# Reading a nanobody interface with Imm1

The target is the immunity protein Imm1 from Pseudomonadota, possibly a single domain of it: MTDSWLILSKRYGGDRRSPTANELSSAVHELFHESIPGMMESDYEEHGSASLRYGWDQGPMYVLDISRNGTVTFEQWADQDYEQELSPGQSMRVSEQRALELLSLLASGQPDQLRTEFKTGA

The starting binder is a nanobody: QVQLQESGGGLVQAGGSLRLSCAASGRIDDNFIMGWFRQAPGKEREFVTAIIGSLGVTNYADSVKGRFTISRDNAKNTAYLQMNSLKPEDTAVYYCAGTDLLLVQQESRYAYWGQGTQVTVSS

Modelled complex:
């Protein structure tokens, strides 16, 4: 049995391996709603996204990146080292609730369904 | 602390339907994950389906897609498994399970388990 892994990266860094559903929900809420004193627009560009990575030690990796402006990008990689992209990344702009739904599809281990969502929702 | 109580199992003819219920006692939040596993005689327990909180994102094992539907009544903290077009190979003890961890198809992620309810599908 090959175990997959799931890693959440919040917009201010810090990877959370095996995140809870509450941690995912909180990361999305933080991304869309919290304003950090002293942060400039260029800081939001650099720290303006969070990501979820679903992969195996020996196998493909799927990445969802979600930006503060609602842009979600789906990437598919042959391994966790980002060396061979399996297809061009796909993006769409969504609501906060839709972003959480897409992230939850990946978090529940459904990259095939996620791929379908980006084909039909773009 | 959460306790899970299954109900609704029984004997049914192939092609028939059953609805299982899993009531969670205690206060669970909107992100609590509820799912179903099953164990046939002589086999390892296997994932059937799960639902992620009130968002309702679901995952189904390939063997049950299109036949089984999971839902959740958040007001009652109860998950339901509607099983249609039942086959003899669906015969198993069905376990409700709960977790706050993602990757819902992995049995090791589930902290809370019901006692199981028997489903028997006769040919």
């Amino acid at each position: 049995m090959t175990d997959s892994w799931l890693i959440l990266s919040k917009r201010y860094g810090g990877d959370r391996r095996s995140p809870t559903a509450n941690e995912l929900s909180s990361a999305v809420h933080e991304l869309f709603h919290e304003s950090i004193p002293g942060m400039m627009e260029s800081d939001y560009e650099e720290h303006g996204s969070a990501s979820l990575r679903y992969g195996w030690d020996q196998g493909p990796m799927y990445v969802l990146d979600i930006s503060r402006n609602g842009t979600v990008t789906f990437e598919q990689w042959a391994d966790q080292d980002y060396e061979q992209e399996l297809s061009p990344g796909q993006s769409m702009r969504v609501s906060e609730q839709r972003a959480l739904e897409l992230l939850s599809l990946l978090a529940s281990g459904q990259p095939d369904q996620l791929r379908t969502e980006f084909k039909t929702g773009a | 602390q959460v306790q899970l109580q299954e109900s609704g199992g029984g004997l049914v003819q192939a092609g028939g339907s059953l609805r299982l219920s899993c009531a969670a006692s205690g206060r669970i939040d909107d992100n609590f994950i509820m799912g179903w596993f099953r164990q046939a005689p002589g086999k390892e327990r296997e994932f059937v389906t799960a639902i992620i909180g009130s968002l309702g994102v679901t995952n189904y094992a390939d063997s049950v897609k299109g036949r089984f539907t999971i839902s959740r009544d958040n007001a009652k903290n109860t998950a339901y498994l509607q099983m249609n077009s039942l086959k003899p190979e669906d015969t198993a003890v069905y376990y409700c399970a709960g977790t706050d961890l993602l990757l819902v198809q992995q049995e090791s992620r589930y902290a809370y388990w019901g006692q199981g309810t028997q489903v028997t599908v006769s040919s």

The site combines helical target residues (A21, N22, L24, S25 and a stretch from Q97 to S108), strand residues W5 and L6, and loop residues including S4, S18 to T20 and Q110. Numbering is sequential along each chain, without an antibody scheme.

Every structure and effect described here is computed by prediction, not measured. Each variant changes the incumbent, the best binder so far, and is compared with it.

## CDR1 and the CDR3 contact patch

Q: Binder D29 hydrogen-bonds to target N22, and binder V104 rests on target S108. What's the verdict on D to E at position 29 with V to R at 104?

A: Unfavorable: much weaker predicted binding, so the incumbent stays. No reliable pose emerges, leaving the cause open.

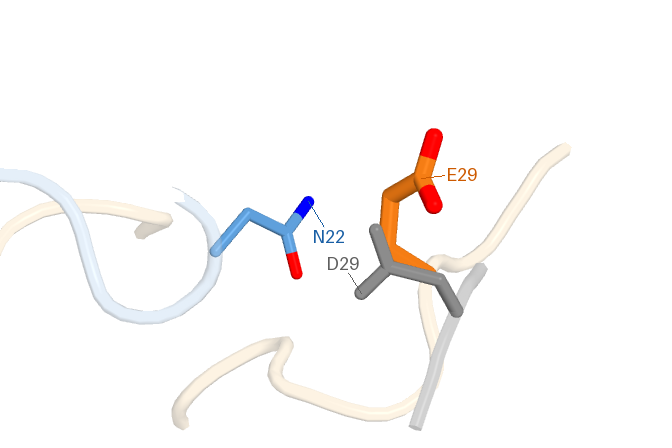
D to E at 29 near target N22, with the old side chain gray, the new one orange and the target blue. Each close-up shows one of several predicted models, with close polar atoms joined by dashes; some don't hold up in repeat predictions, and the text doesn't count them.

Q: Binder T58's backbone bonds to target Q110. Binder L102 nestles among target L6, P19, T20, A21, L24 and A107, while binder L103 touches target W5, L6 and Y54 and bonds to A107's backbone. What should we expect from T to A at 58, L to A at 102 and L to F at 103?

A: Binding is expected to diminish greatly, and the incumbent stays. Binder A58 keeps its bond, but A102 packs only against target L24, and F103 loses target Y54 and A107. An underfilled pocket at 102 is a plausible cause.

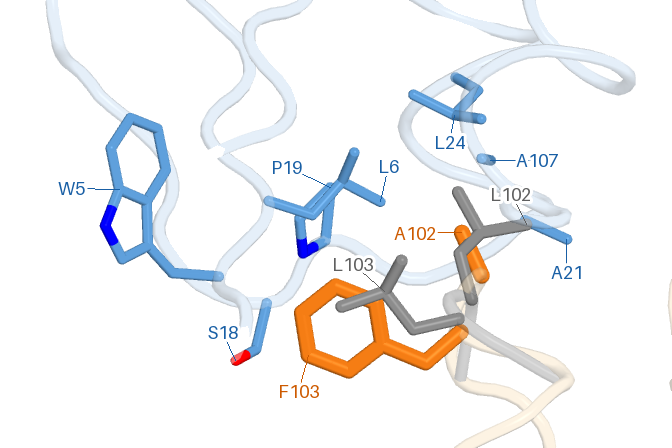
L to A at 102 and L to F at 103, with target W5, L6, P19, L24 and A107.

Q: Binder N31 touches target A21 and N22, hydrogen-bonding to the latter. How does N to W at 31 affect the bound state?

A: Its predicted stability is about the same, so the incumbent stays. Tryptophan also reaches target S25 and L100, but binder positions 29 and 31 both lose their bonds to target N22. Added packing may offset the lost bonds.

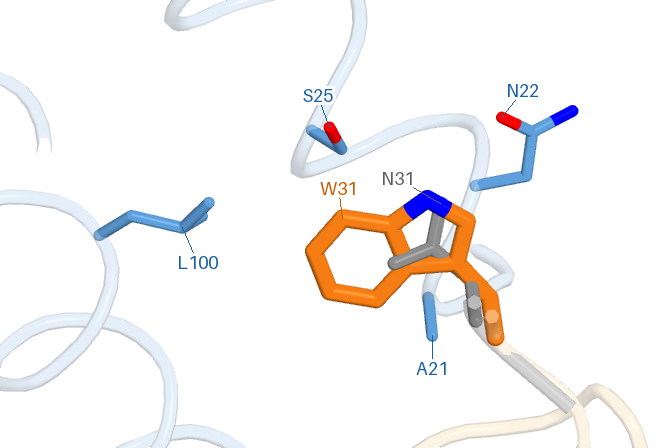
N to W at 31, with target A21, N22, S25 and L100.

Q: Return to the binder's leucines, one in the pocket by target L24, the other against target W5 and L6. What's the verdict on L to K at 102 with L to F at 103?

A: Predicted binding is far weaker, and neither change is kept. The pose is too uncertain to read, though burying a charge in a largely nonpolar pocket is usually costly.

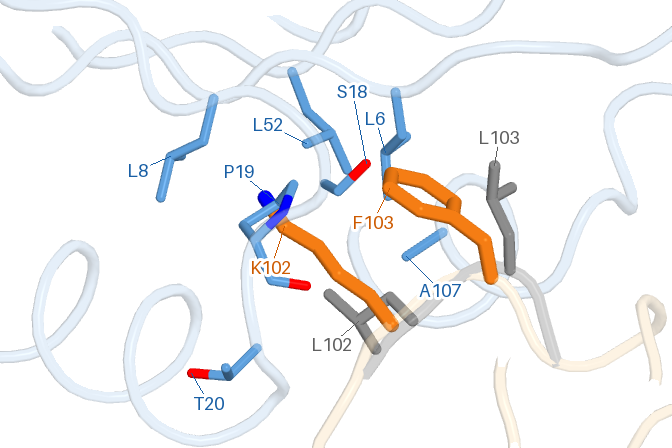
L to K at 102 and L to F at 103, laid onto the earlier design's pose near target L6, P19 and A107.

## CDR2 and CDR3 along the target's helices

Q: Binder N59 bonds to target S108's backbone and touches Q110, while binder L101 only grazes target S18 to T20. What is the expected effect of N to A at 59 with L to Y at 101?

A: Binding is expected to improve, making this the incumbent. Binder Y101 packs against target T20, and binder Q105 takes over the bond to S108, although binder L103 loses target W5 and A107. The broad ring may help, but neither change is tested alone.

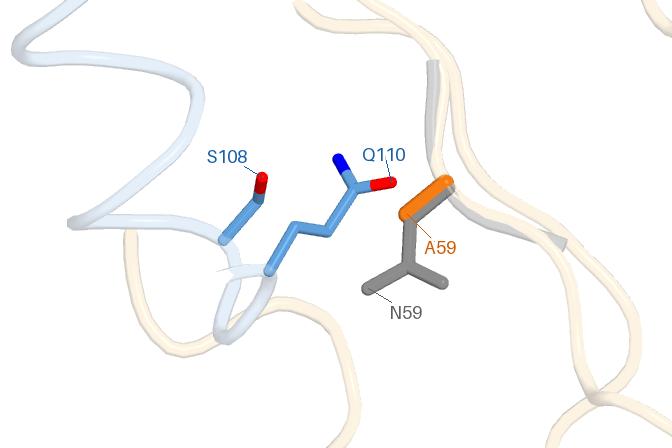
N to A at 59, with target S108 and Q110.

Q: Binder D100 touches target T20 and bonds to A21, backbone to backbone. What does D to E at 100 do to the bound state?

A: It is essentially unaltered in the prediction, and the incumbent stays. Both contacts persist, probably because a backbone bond depends little on side-chain length.

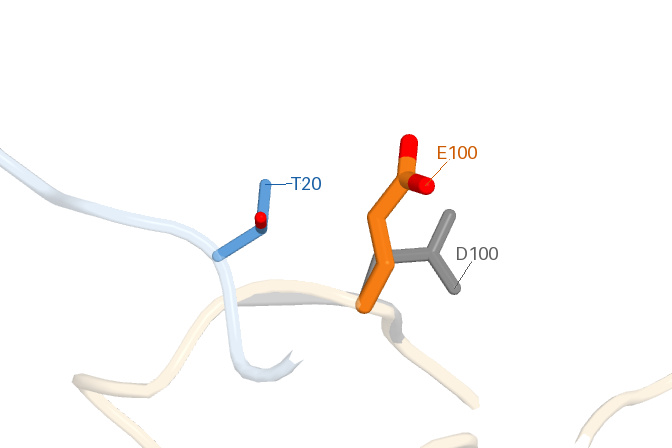
D to E at 100, beside target T20.

Q: Binder L103 now packs only against target L6. What's the verdict on L to M at 103?

A: Favorable: stronger predicted binding, and a new incumbent. Methionine reaches target W5, L6 and S18, suggesting that a flexible, unbranched nonpolar chain fits this surface better. Meanwhile, binder N31 gains a bond to target S25, and binder L102 loses target L6.

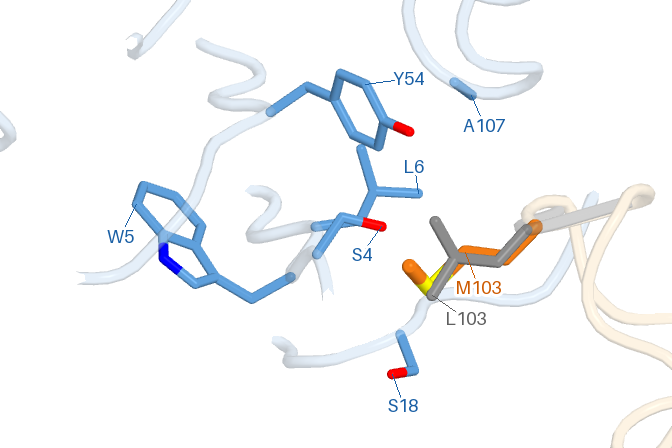
L to M at 103, with target W5, L6 and S18 among its neighbors.

Q: Binder A59 touches target Q110, binder L102 fills its pocket and bonds to target P19's backbone, and binder Q105 bonds to target S108. What should we expect from A to N at 59, L to F at 102 and Q to R at 105?

A: Binding is expected to diminish, so the incumbent stays. Binder N59 regains target S108, but R105 finds no lasting partner. Binder F102 reaches target L6 and S104 yet loses P19, perhaps because the ring displaces the loop.

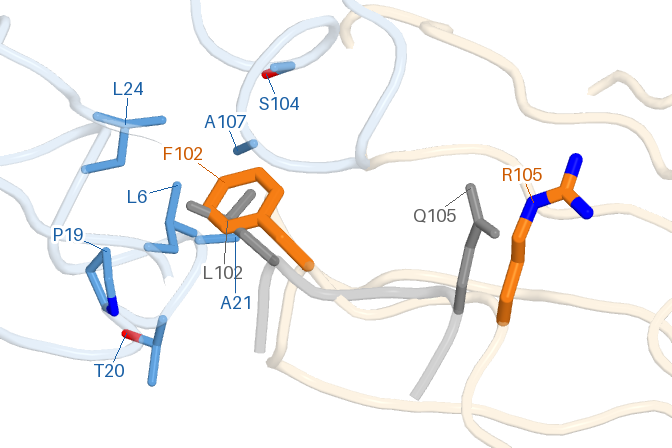
L to F at 102 and Q to R at 105, with target L6, P19, L24, S104 and A107.

Q: Binder D29 bonds to target N22, binder V57 lies on target E101, S104 and L105, and binder T58 bonds to target Q110. How do D to H at 29, V to H at 57 and T to P at 58 affect the bound state?

A: It is predicted to be destabilised, and nothing is carried forward. Binder P58 keeps the backbone bond, but H29 merely brushes target N22, and H57 retains only target L105. Either loss could matter.

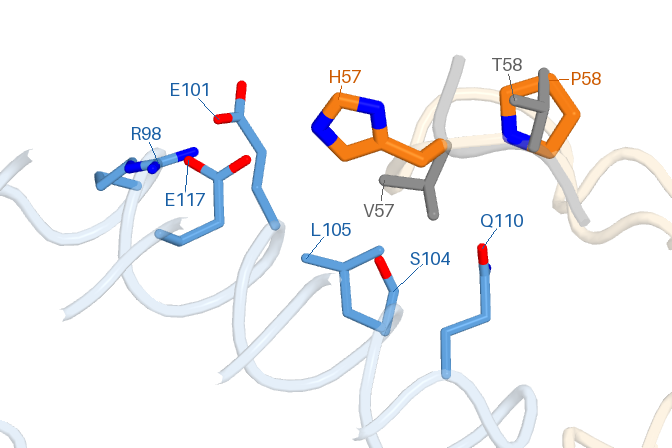
V to H at 57 and T to P at 58, with target E101, S104, L105 and Q110.

Q: Binder N31 bonds to target N22 and S25, binder I52 skims target S104 and S108, and binder A59 touches target Q110. What's the verdict on N to L at 31, I to V at 52 and A to K at 59?

A: Weaker predicted binding leaves the incumbent in place. Binder K59 bonds to the backbone of target S108 and G109, but L31's side chain cannot hydrogen-bond, and V52 makes no consistent contact. Binder L102 and Q105 also lose their bonds, so the losses may outweigh the gains.

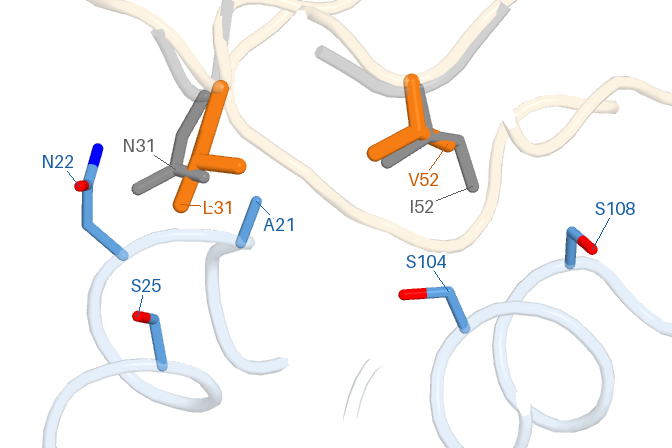
N to L at 31 and I to V at 52, with target A21, N22, S25, S104 and S108.

Q: Binder L55 touches target L100 and E101, binder D100 meets target T20 and A21, and binder L102 holds target P19. What is the expected effect of L to I at 55, D to V at 100 and L to Y at 102?

A: Binding is expected to weaken, and the incumbent stays. Binder V100 keeps its contacts, while I55 loses target E101. Like phenylalanine, binder Y102 loses target P19, again suggesting that a ring fits awkwardly.

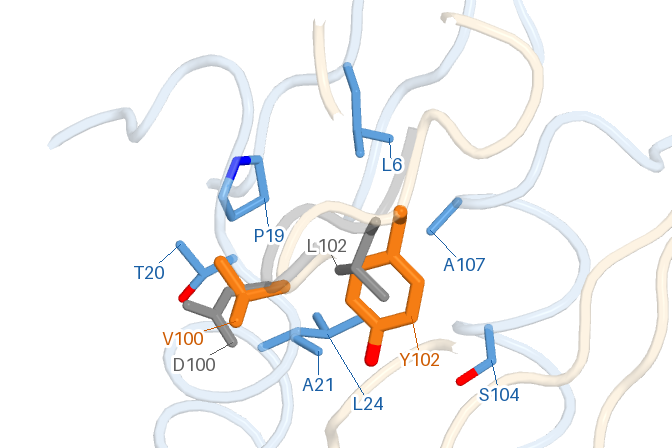
L to Y at 102 and D to V at 100, with target P19, T20, A21, L24 and A107.

Q: Binder V57 lies against target E101, S104 and L105. How does V to H at 57, on its own, affect the bound state?

A: It is strongly destabilised in the prediction, so valine stays. Histidine loses target L105, and binder N31 loses its bond to target S25. A polar ring seems ill suited to this helix face, though the contacts don't explain why the earlier variant with H57 suffers less.

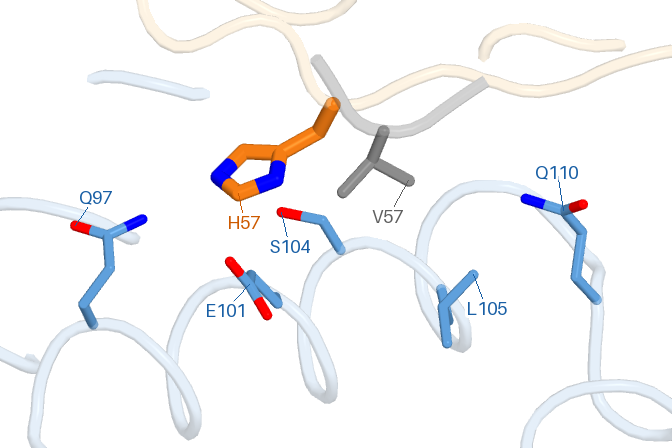
V to H at 57, with target E101, S104 and L105.

## Around target S18 and S108

Q: Binder A59 touches target Q110, binder M103 covers target W5, L6 and S18, and binder R109 hydrogen-bonds to S18. What's the verdict on A to S at 59, M to N at 103 and R to S at 109?

A: Unfavorable: weaker predicted binding, with the incumbent retained. Binder S59 bonds to target S108 and binder N103 to target S4, while S109 loses steady contact. The new bonds may not repay the lost nonpolar packing.

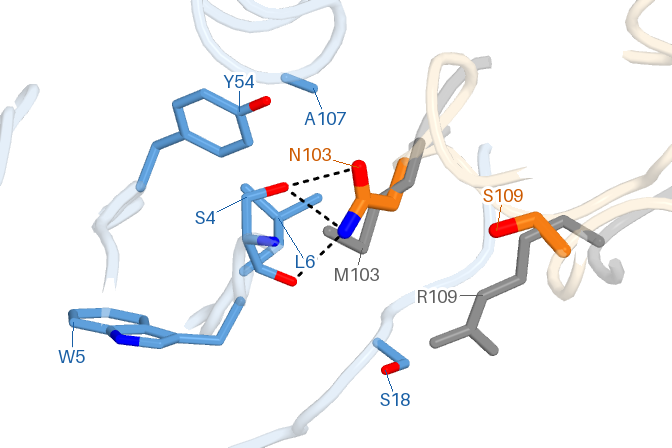
M to N at 103 and R to S at 109, with target S4, W5, L6 and S18.

Q: Binder I52 hardly meets target S104 and S108, and binder A59 touches target Q110. What should we expect from I to L at 52 with A to N at 59?

A: No real effect on binding is expected, so the incumbent stays. Binder L52 packs against both serines, and N59 bonds to target S108 as binder Q105 lets go. This looks like one bond traded for another.

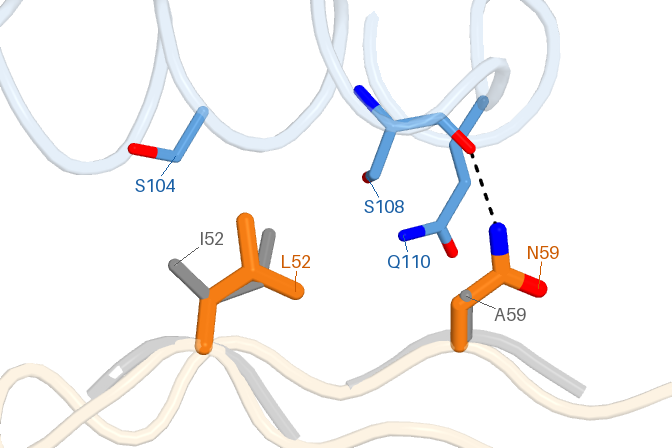
A to N at 59 and I to L at 52, with target S104, S108 and Q110.

Q: Binder V57 lies on target E101, S104 and L105, binder D100 meets target T20 and A21, and binder R109 bonds to target S18. How do V to I at 57, D to E at 100 and R to F at 109 affect the bound state?

A: It is predicted to be stabilised, and this becomes the incumbent. Binder I57 and E100 keep the same partners, while F109 packs against target S18. Since E100 alone changes little, added nonpolar surface at 57 or 109 is the likelier explanation.

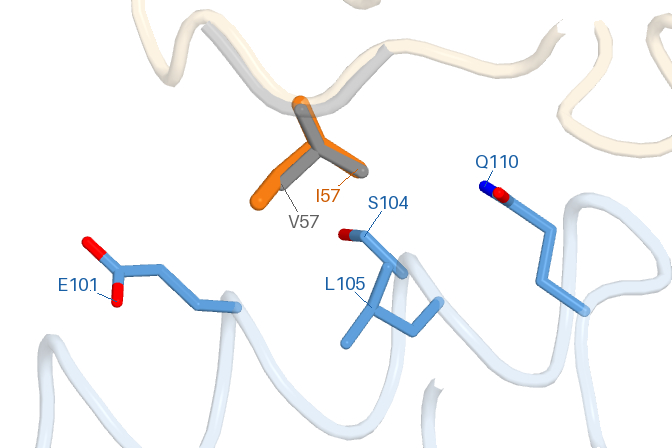
V to I at 57, with target E101, S104, L105 and Q110.

## What Imm1 wants from a binder

That last variant is the best overall, with a confidently modelled interface and far stronger predicted binding than the start. It carries the changes to I57, A59, E100, Y101, M103 and F109.

Its sequence is: QVQLQESGGGLVQAGGSLRLSCAASGRIDDNFIMGWFRQAPGKEREFVTAIIGSLGITAYADSVKGRFTISRDNAKNTAYLQMNSLKPEDTAVYYCAGTEYLMVQQESFYAYWGQGTQVTVSS

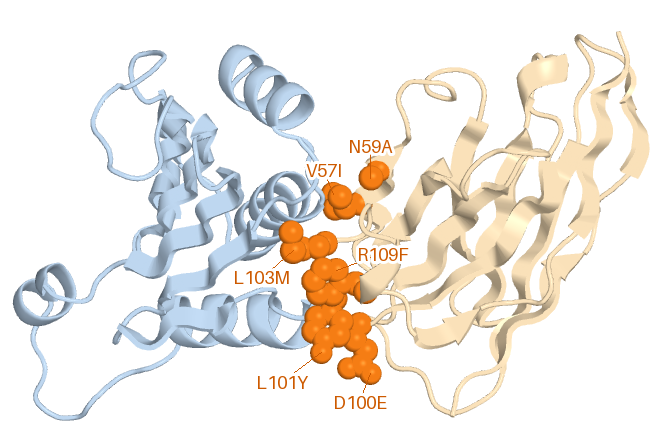
The final complex, with the target pale blue, the binder pale orange and side chains that differ from the start as orange spheres.

The predictions favor aliphatic side chains at the binder's core contacts: leucine at 102 between target P19, L24 and A107, methionine at 103 over target W5 and L6, and valine or isoleucine at 57 against target L105. Aromatics at binder 101 and 109 appear to suit target T20 and S18, though neither is tested alone.

Around this core, the favored design keeps hydrogen bonds from binder D29 and N31 to target N22, binder Q105 to target S108, and binder Q106 to target S4. The backbones of binder 58, 100 and 102 also bond to the target, and position 100 accepts either acidic residue.

The predictions most clearly disfavor histidine at binder 57. Small, charged or aromatic replacements at 102, and asparagine or phenylalanine at 103, also appear only in variants predicted to bind more weakly, always alongside other changes.